Changing a minibinder against glutamate 5-kinase

Our target is glutamate 5-kinase from Hyphomicrobiales, possibly a single domain of it: MSSFLMQQDSTSAIASAVQLLSARRLIVKIGSALIADADTGEIRGPWLETLIEDVVRFVARGQQVIIVTSGAVAVGSRRFVQLDRRPETGEKQAAAAIGQVQLMHAYEQSLKRRGFGVGQLLLTGEDIDNQHRCLNARSTLQQLLKVGAVPIVNENDATATVEICFGDNDRLAARVAHMVDADVLILLSNVDGLFTEDPHDNPFARLVTEVRCINPEIEAMAGHSAARHSSGGMVTKLMAARIAMDAGCEMVIANGNKSYPLAAIENGGPSTWFIPFKDKASRDACANSLSQN

We start from this 80-residue minibinder: MFREMTFRISPRDYERLKRGLRRMEEMIERVDYDPERGRLTVVTRDRDLKEFGRLLARYASERGIDISLEGMLRRSSRRR

Predicted structure:
């Protein structure tokens, strides 16, 4: 059997479970569609409780977890503006300010009920690109992890005036993973992972379960994916994978819609793992081969 | 530090797995099999956990060996 059908056997559960368990430090990225209803802007409270139970279980077993969240604009936009017109930049920034408070309240309440503290970081691209500010952010994250808190990171949409984007923080999460030398980056999305073809149009489309090198064939698969409408694009997820793999961090794309989404990965649910070579020379050789195509 | 992994595997499939376990013996601190319960226990060092788990999963999958992970425990000693 050489099929890449949705994973259904217990041996892939063994591999996924050990990959997650062996990580000292993990980044869990939450797409806005998972945390908030797209139409109402309401936070999906019952789902969030199951995610936090998963996170607390990881922390309790000795792992460090940073959450990179999305959804501030979506949550705040519904309550701030109920109009049928395109919002102005200032309205989106205000919505993000309102929504970020509501998001952090939800995370904090859930974690507090389970005995865990939280700490918020709001970052811009400039914070990450500036060496001093990046080192300060890294230090703050490390201190939060040291005291056993769960850091919650989001883009500072309220003050980011140059590149305001709808959707997700895939690249932000990968930059944070690089910043803190994370071992695993988990992108929880509304798709199972990278497919060889568009699964809605092609019954022979197969889930790619493991990627060791992002070559032109892998890039082409991302360009053809129907998920580009439903997940903020597989292209941005591949960009995040390049950042993570270059830093030696493993990355997994998995569907986070079901309750207990981290447990689902551990139990062998459908996913795509990006697993870099351990040595930098091999990673660099992979990157150079891409430039030839 | 050490990790104790517990697997469910039939005696027939365990006999098929044993050759693979010998290939992995440098990563294994202890192996115990209870044929009555169909329970395999393997202890590894933390640093070997990922490589052992991936090799075990690959070996079993390639040969159609039916094995599932029941649990993992963190341990300060390789005994038991």
């Amino acid at each position: 059997m050489s099929s890449f059908l949705m994973q259904q056997d217990s041996t892939s559960a063994i591999a996924s479970a050990v990959q997650l368990l062996s990580a000292r430090r993990l980044i869990v990225k939450i797409g806005s569609a998972l945390i908030a209803d797209a139409d109402t802007g309401e936070i999906r409270g019952p789902w969030l409780e199951t995610l936090i139970e998963d996170v607390v279980r990881f922390v309790a077993r000795g792992q460090q977890v940073i959450i990179v969240t999305s959804g501030a604009v979506a949550v705040g936009s519904r309550r701030f503006v109920q109009l049928d017109r395109r919002p102005e930049t200032g309205e989106k920034q205000a919505a993000a300010a309102i929504g970020q408070v509501q998001l952090m309240h939800a995370y904090e309440q859930s974690l507090k009920r389970r005995g865990f503290g939280v700490g918020q970081l709001l970052l811009t691209g400039e914070d990450i690109d500036n060496q001093h500010r990046c080192l300060n952010a890294r230090s703050t994250l490390q201190q939060l992890l040291k005291v056993g808190a769960v850091p919650i990171v989001n883009e500072n949409d309220a003050t980011a005036t140059v590149e305001i984007c709808f959707g997700d923080n895939d690249r932000l999460a990968a930059r944070v993973a690089h910043m803190v030398d994370a071992d695993v980056l988990i992108l929880l999305s509304n798709v199972d992972g990278l497919f060889t073809e568009d699964p809605h149009d092609n019954p022979f489309a197969r889930l790619v379960t493991e990627v060791r090198c992002i070559n032109p064939e892998i890039e082409a698969m991302a360009g053809h994916s129907a998920a580009r409408h439903s997940s903020g694009g597989m292209v941005t997820k591949l960009m995040a994978a390049r950042i993570a793999m270059d830093a030696g961090c493993e990355m997994v794309i998995a569907n986070g819609n079901k309750s207990y989404p981290l447990a689902a990965i551990e139990n062998g649910g459908p996913s795509t793992w990006f697993i870099p070579f351990k040595d930098k020379a091999s990673r660099d050789a992979c990157a150079n081969s891409l430039s030839q195509n | 530090m050490f990790r104790e992994m517990t697997f469910r595997i039939s005696p027939r499939d365990y006999e098929r797995l044993k050759r693979g376990l010998r290939r992995m013996e440098e990563m294994i601190e202890r192996v115990d099999y209870d044929p009555e319960r169909g329970r395999l226990t393997v202890v590894t060092r933390d640093r070997d956990l990922k490589e052992f788990g991936r090799l075990l999963a690959r070996y079993a999958s390639e040969r159609g060996i039916d094995i599932s992970l029941e649990g993992m425990l963190r341990r300060s000693s390789r005994r038991r």

The site is a helix near the target's N-terminus, S10 to S22, with the target's R212 and E250 alongside. The binder's second helix lays L49, K50 and A57 against it, while R3, F7 and M72 reach in from strands. Every structure and binding effect here comes from calculation, not experiment. Each step alters the incumbent, our best design so far, and is compared with it.

We begin with F7I in the binder's first strand and K50N in its second helix, and the result is a large predicted loss. F7 rests against the target's I14, while K50 touches Q19 and S22 and forms a salt bridge with E250. The variant cannot be placed reliably, so its contacts are unknown. Losing the aromatic ring, the positive charge or both could be responsible.

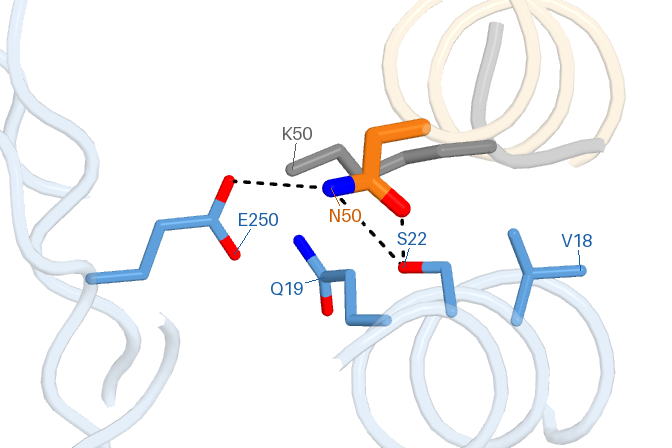
K50N is shown near the target's V18, Q19, S22 and E250, with the old side chain gray, the new one orange and target residues blue. Each close-up shows one of several predicted models, with close polar atoms joined by dashes; some don't hold up in repeat predictions, and the text doesn't count them.

Step two combines R54F in the second helix, D66N in a loop and S68Q in the fourth strand. It is predicted to bind worse. The binder's R54 sits near another positive charge, the target's R212, while D66 and S68 graze the target's S10. Removing a repulsion sounds attractive, but this variant has no dependable placement, and we cannot separate its changes.

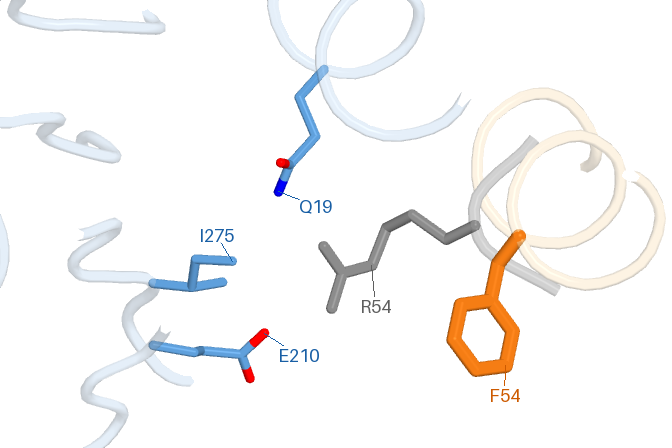
R54F is shown with the target's Q19, E210 and I275.

Step three makes G53A and A57T, a turn apart on the second helix, and the modelled interaction gets much stronger. Where glycine only brushes the target's I14 and V18, A53 sits against V18. Position 57 trades the target's T11 and I14 for S12 and A15, and the threonine hydrogen-bonds to the A15 backbone. Elsewhere, the binder's E51 gains a salt bridge with R212, its L56 meets I14, and its I65 makes a backbone hydrogen bond to T11.

Alanine may fill a small gap and steady the helix, while threonine offers both a methyl and a hydroxyl. Neither earns the credit alone, and both go into the new incumbent.

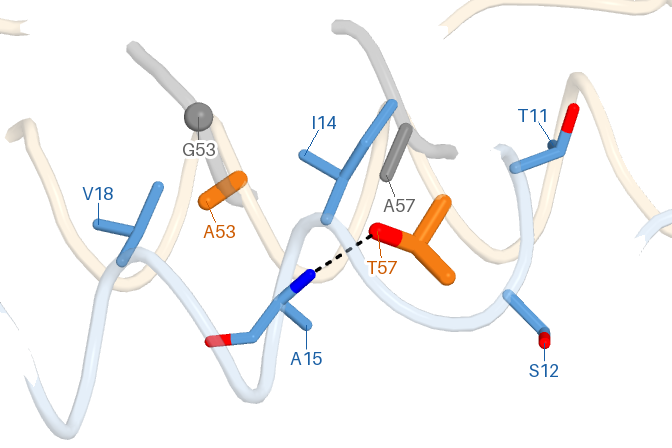
G53A and A57T are shown with the target's T11, S12, I14, A15 and V18.

Next come L49F and A53G, which the calculation strongly disfavors. Both original side chains touch the target's V18, and the variant finds no convincing position. The reversal strips away alanine's methyl, and phenylalanine may be too bulky at 49; either could disturb the fit.

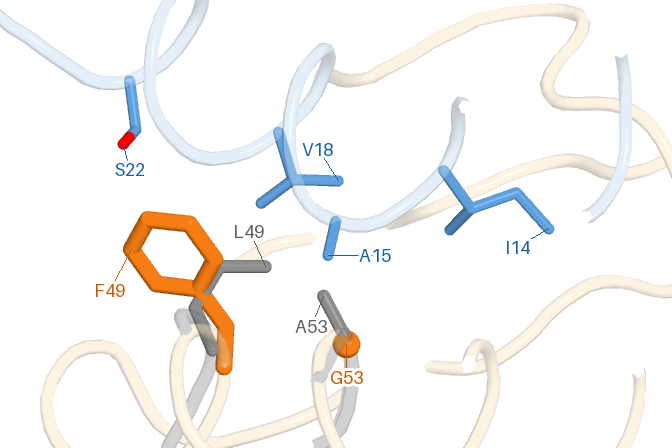
L49F and A53G are overlaid on the earlier design's pose, beside the target's I14, A15, V18 and S22.

Step five brings R54K, L56W and the loop change G64L, a set predicted to be very harmful. In this incumbent, R54 remains near the target's R212 but also pairs with E250 and leans on I275. The binder's L56 covers I14, and its G64 has no lasting contact. With no trustworthy model of the new complex, we can only suspect lysine's shorter reach, tryptophan's bulk or a loop that needs glycine's flexibility.

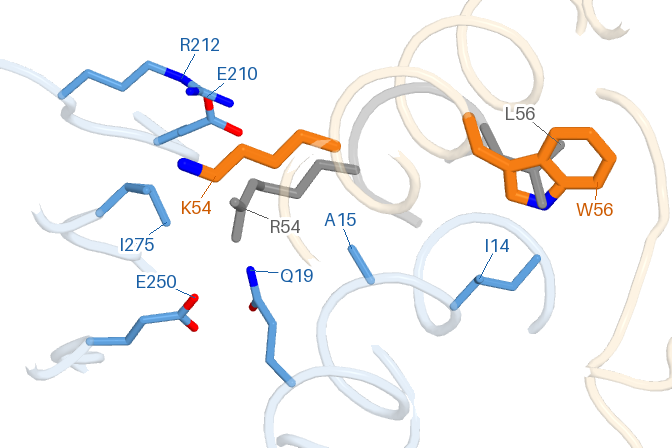
R54K and L56W are overlaid on the earlier design's pose, near the target's I14, R212, E250 and I275.

With E51M and I65V, the modelled interaction gets much weaker. Uncharged methionine gives up the salt bridge to the target's R212, and V65 merely skims T11 where I65 has a backbone hydrogen bond. The binder's R54 also loses E250 and I275, and its T57 loses S12, which suggests a wider shift in how the binder sits.

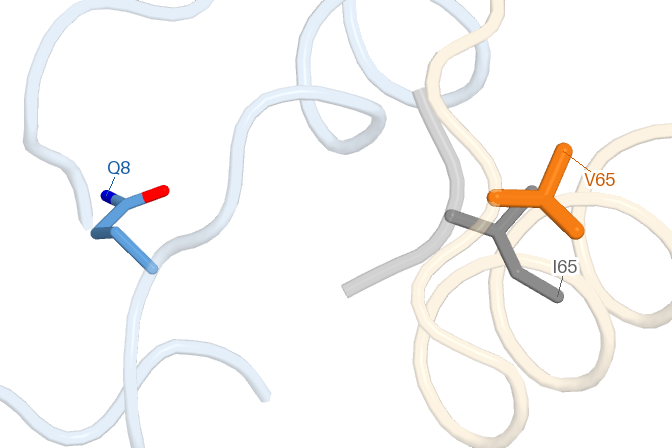
I65V is shown with the target's Q8.

Step seven, S61L with I65L, is predicted to be harmless, with no real gain. On the second helix, L61 settles against the target's T11 and S12, which serine hardly reaches. L65 keeps the backbone hydrogen bond to T11, but the binder's D66 loses a hydrogen bond to S10. These effects may cancel, and the incumbent stays.

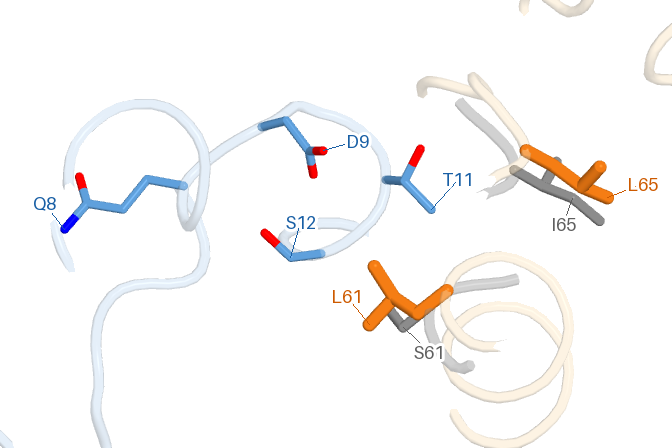
S61L and I65L are shown with the target's Q8, D9, T11 and S12.

Now take S61G with G71E and M72L in the fourth strand. This design is predicted to bind far worse. Beforehand, S61 grazes the target's T11 and S12, G71 has no regular partner, and M72 lies against the target's L21 and S22. Afterwards the binder's position is uncertain, so the contacts cannot identify a cause.

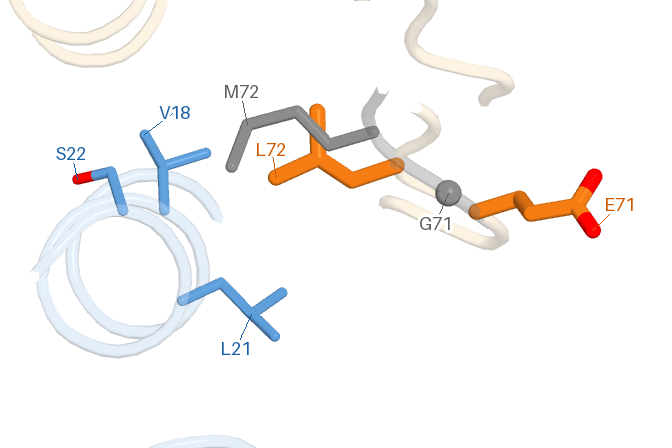
M72L and G71E are shown with the target's V18, L21 and S22.

Step nine tries R54A, L56F and S68A, for a large predicted loss. Alanine cannot reproduce arginine's contacts with the target's E250 and I275. Phenylalanine changes the shape offered to the target's I14, while the binder's S68 has only glancing contact with S10 and I14 to lose. No reliable complex emerges, so blaming any one of these is conjecture.

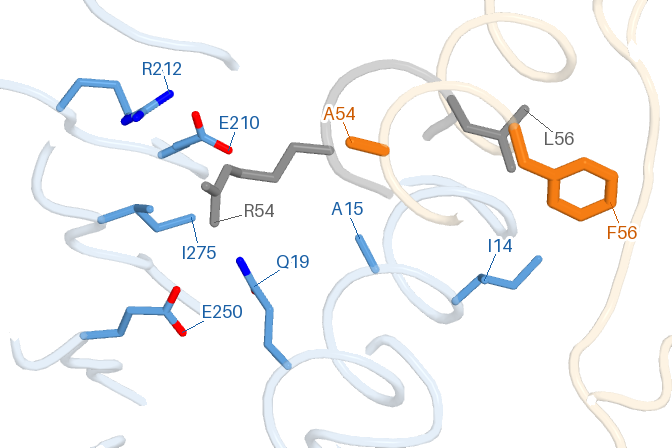
R54A and L56F are shown near the target's I14, R212, E250 and I275.

Pairing R54A with T57N is also heavily disfavored by the calculation. Again the arginine's salt bridge is removed, and the variant has no settled placement. Asparagine can form hydrogen bonds, but it lacks the compact branched shape that may suit threonine to the target's S12 and A15.

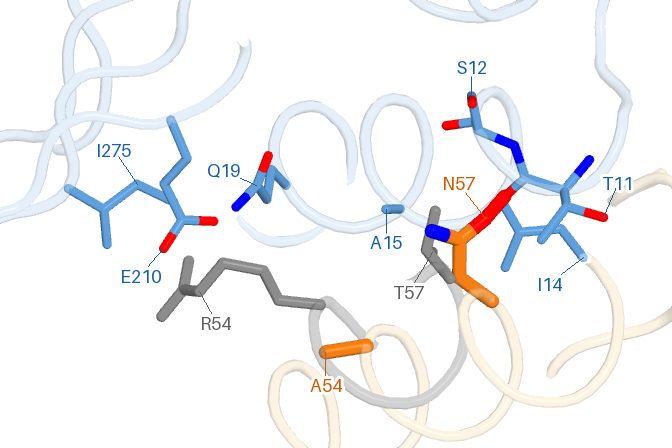
T57N and R54A are shown near the target's S12, I14, A15 and I275.

Step eleven joins R54H to S61L and is predicted to be very harmful. L61 again meets the target's T11 and S12, but H54 only brushes E210, leaving E250 and I275 behind. The binder also loses the E51 salt bridge, the L56 contact with I14 and the T57 hydrogen bond. Because S61L is tolerated in step seven, suspicion falls on histidine, which is shorter than arginine and mostly uncharged.

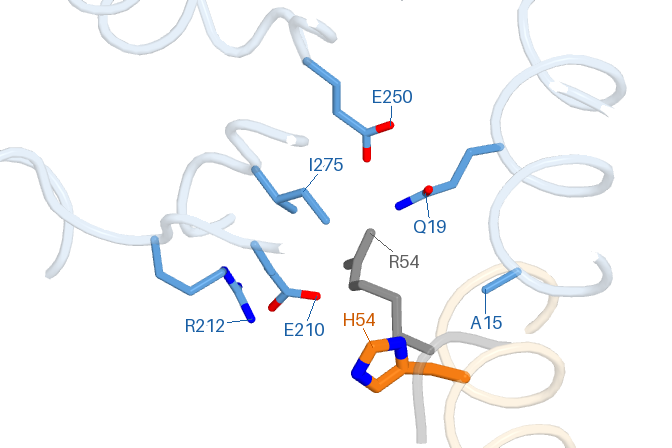
R54H is shown near the target's E210, R212, E250 and I275.

Step twelve makes R19P, L49H and M72L, and gives a predicted gain. Position 49 moves from the target's V18 to S22, where histidine both touches and hydrogen-bonds, plausibly a good match for a serine hydroxyl. The binder's L69 picks up V18, and L72 keeps methionine's contacts with the target's L21 and S22. Position 19, in the first helix, has no stable contact before or after, so any role for the proline is unexplained. All three changes carry forward and share the credit.

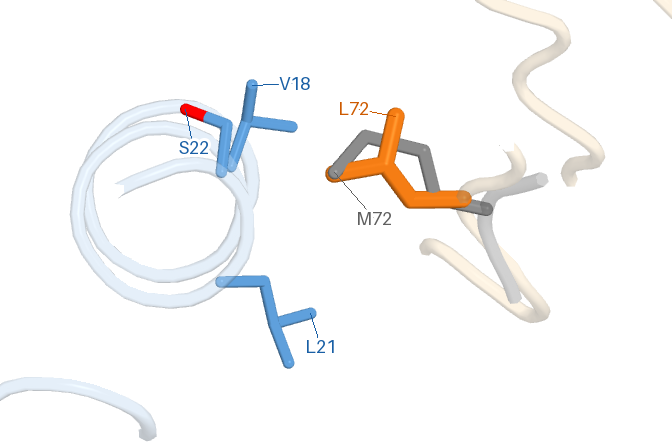
M72L is shown with the target's V18, L21 and S22.

On this new incumbent, S61G, E70L and L73R leave the modelled interaction about the same. G61 still grazes the target's T11, and fourth-strand positions 70 and 73 make no persistent contact in either form, which may explain the tolerance. We keep the incumbent.

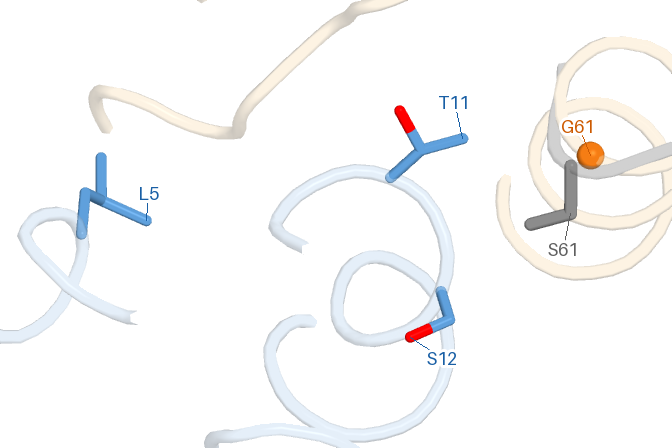
S61G is shown with the target's L5, T11 and S12.

E70L with G71E is likewise predicted to be harmless. Neither position engages the target steadily, before or after. A salt bridge appears between the binder's R58 and the target's E210, but there is no clear overall advantage, and the changes are not kept.

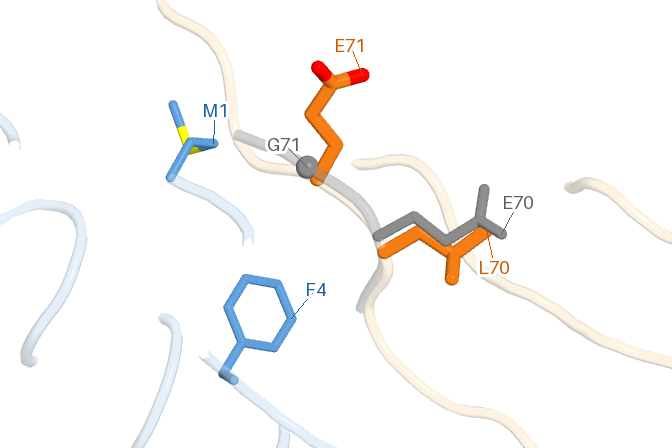
G71E and E70L are shown with the target's M1 and F4.

Step fifteen combines R30D in the second strand, R37T in a loop and G71E. It is predicted to bind far worse. None of these positions holds a target contact in either design, yet the binder's R3 loses S22, its R54 loses the E250 salt bridge, and its L69 loses V18. All three changes make the binder more negative, so altered charge or folding is possible, but local contacts offer no explanation.

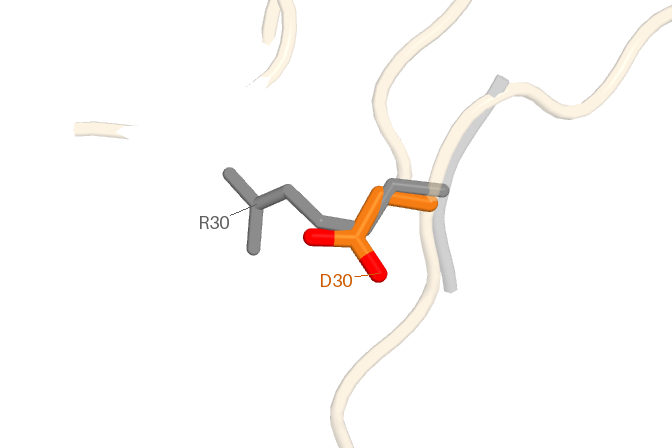
R30D is shown, with no target residue close enough to draw.

The best design is therefore the one from step twelve. It carries R19P, L49H, G53A, A57T and M72L, has a confidently modelled interface, and is predicted to bind far better than the start.

Its sequence is: MFREMTFRISPRDYERLKPGLRRMEEMIERVDYDPERGRLTVVTRDRDHKEFARLLTRYASERGIDISLEGLLRRSSRRR

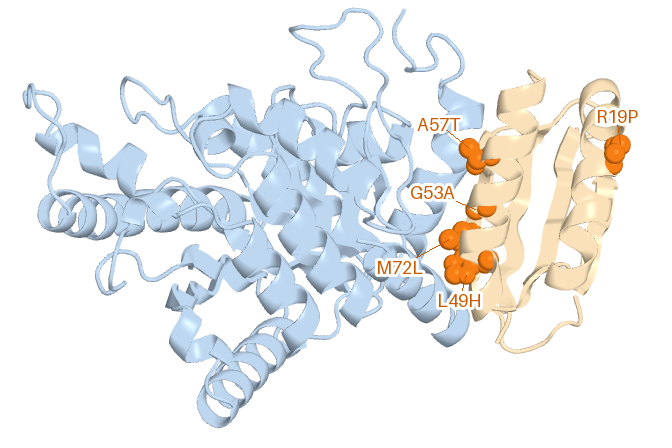
The whole final complex is shown with the target pale blue, the binder pale orange and side chains that differ from the start as orange spheres.

So what does this target want? The predictions favor nonpolar cover for its helix: the binder's F7 and I67 on I14, A53 and L69 on V18, and L72 on L21. They favor compact side chains at binder positions 53 and 57, with threonine hydrogen-bonding to the target's A15 backbone. Polar contacts secure both ends, from the binder's H49 to S22 and from its backbone at 65 and 67 to T11.

Beside that helix, they favor complementary charges: glutamate at binder position 51 for the target's R212, and arginine at 54 for E250 and I275. Every design replacing that arginine fares worse in the calculation, though it is never changed alone. The predictions also caution against aromatic bulk at 56, the pairing of phenylalanine at 49 with glycine at 53, and assuming that changes away from the interface come free.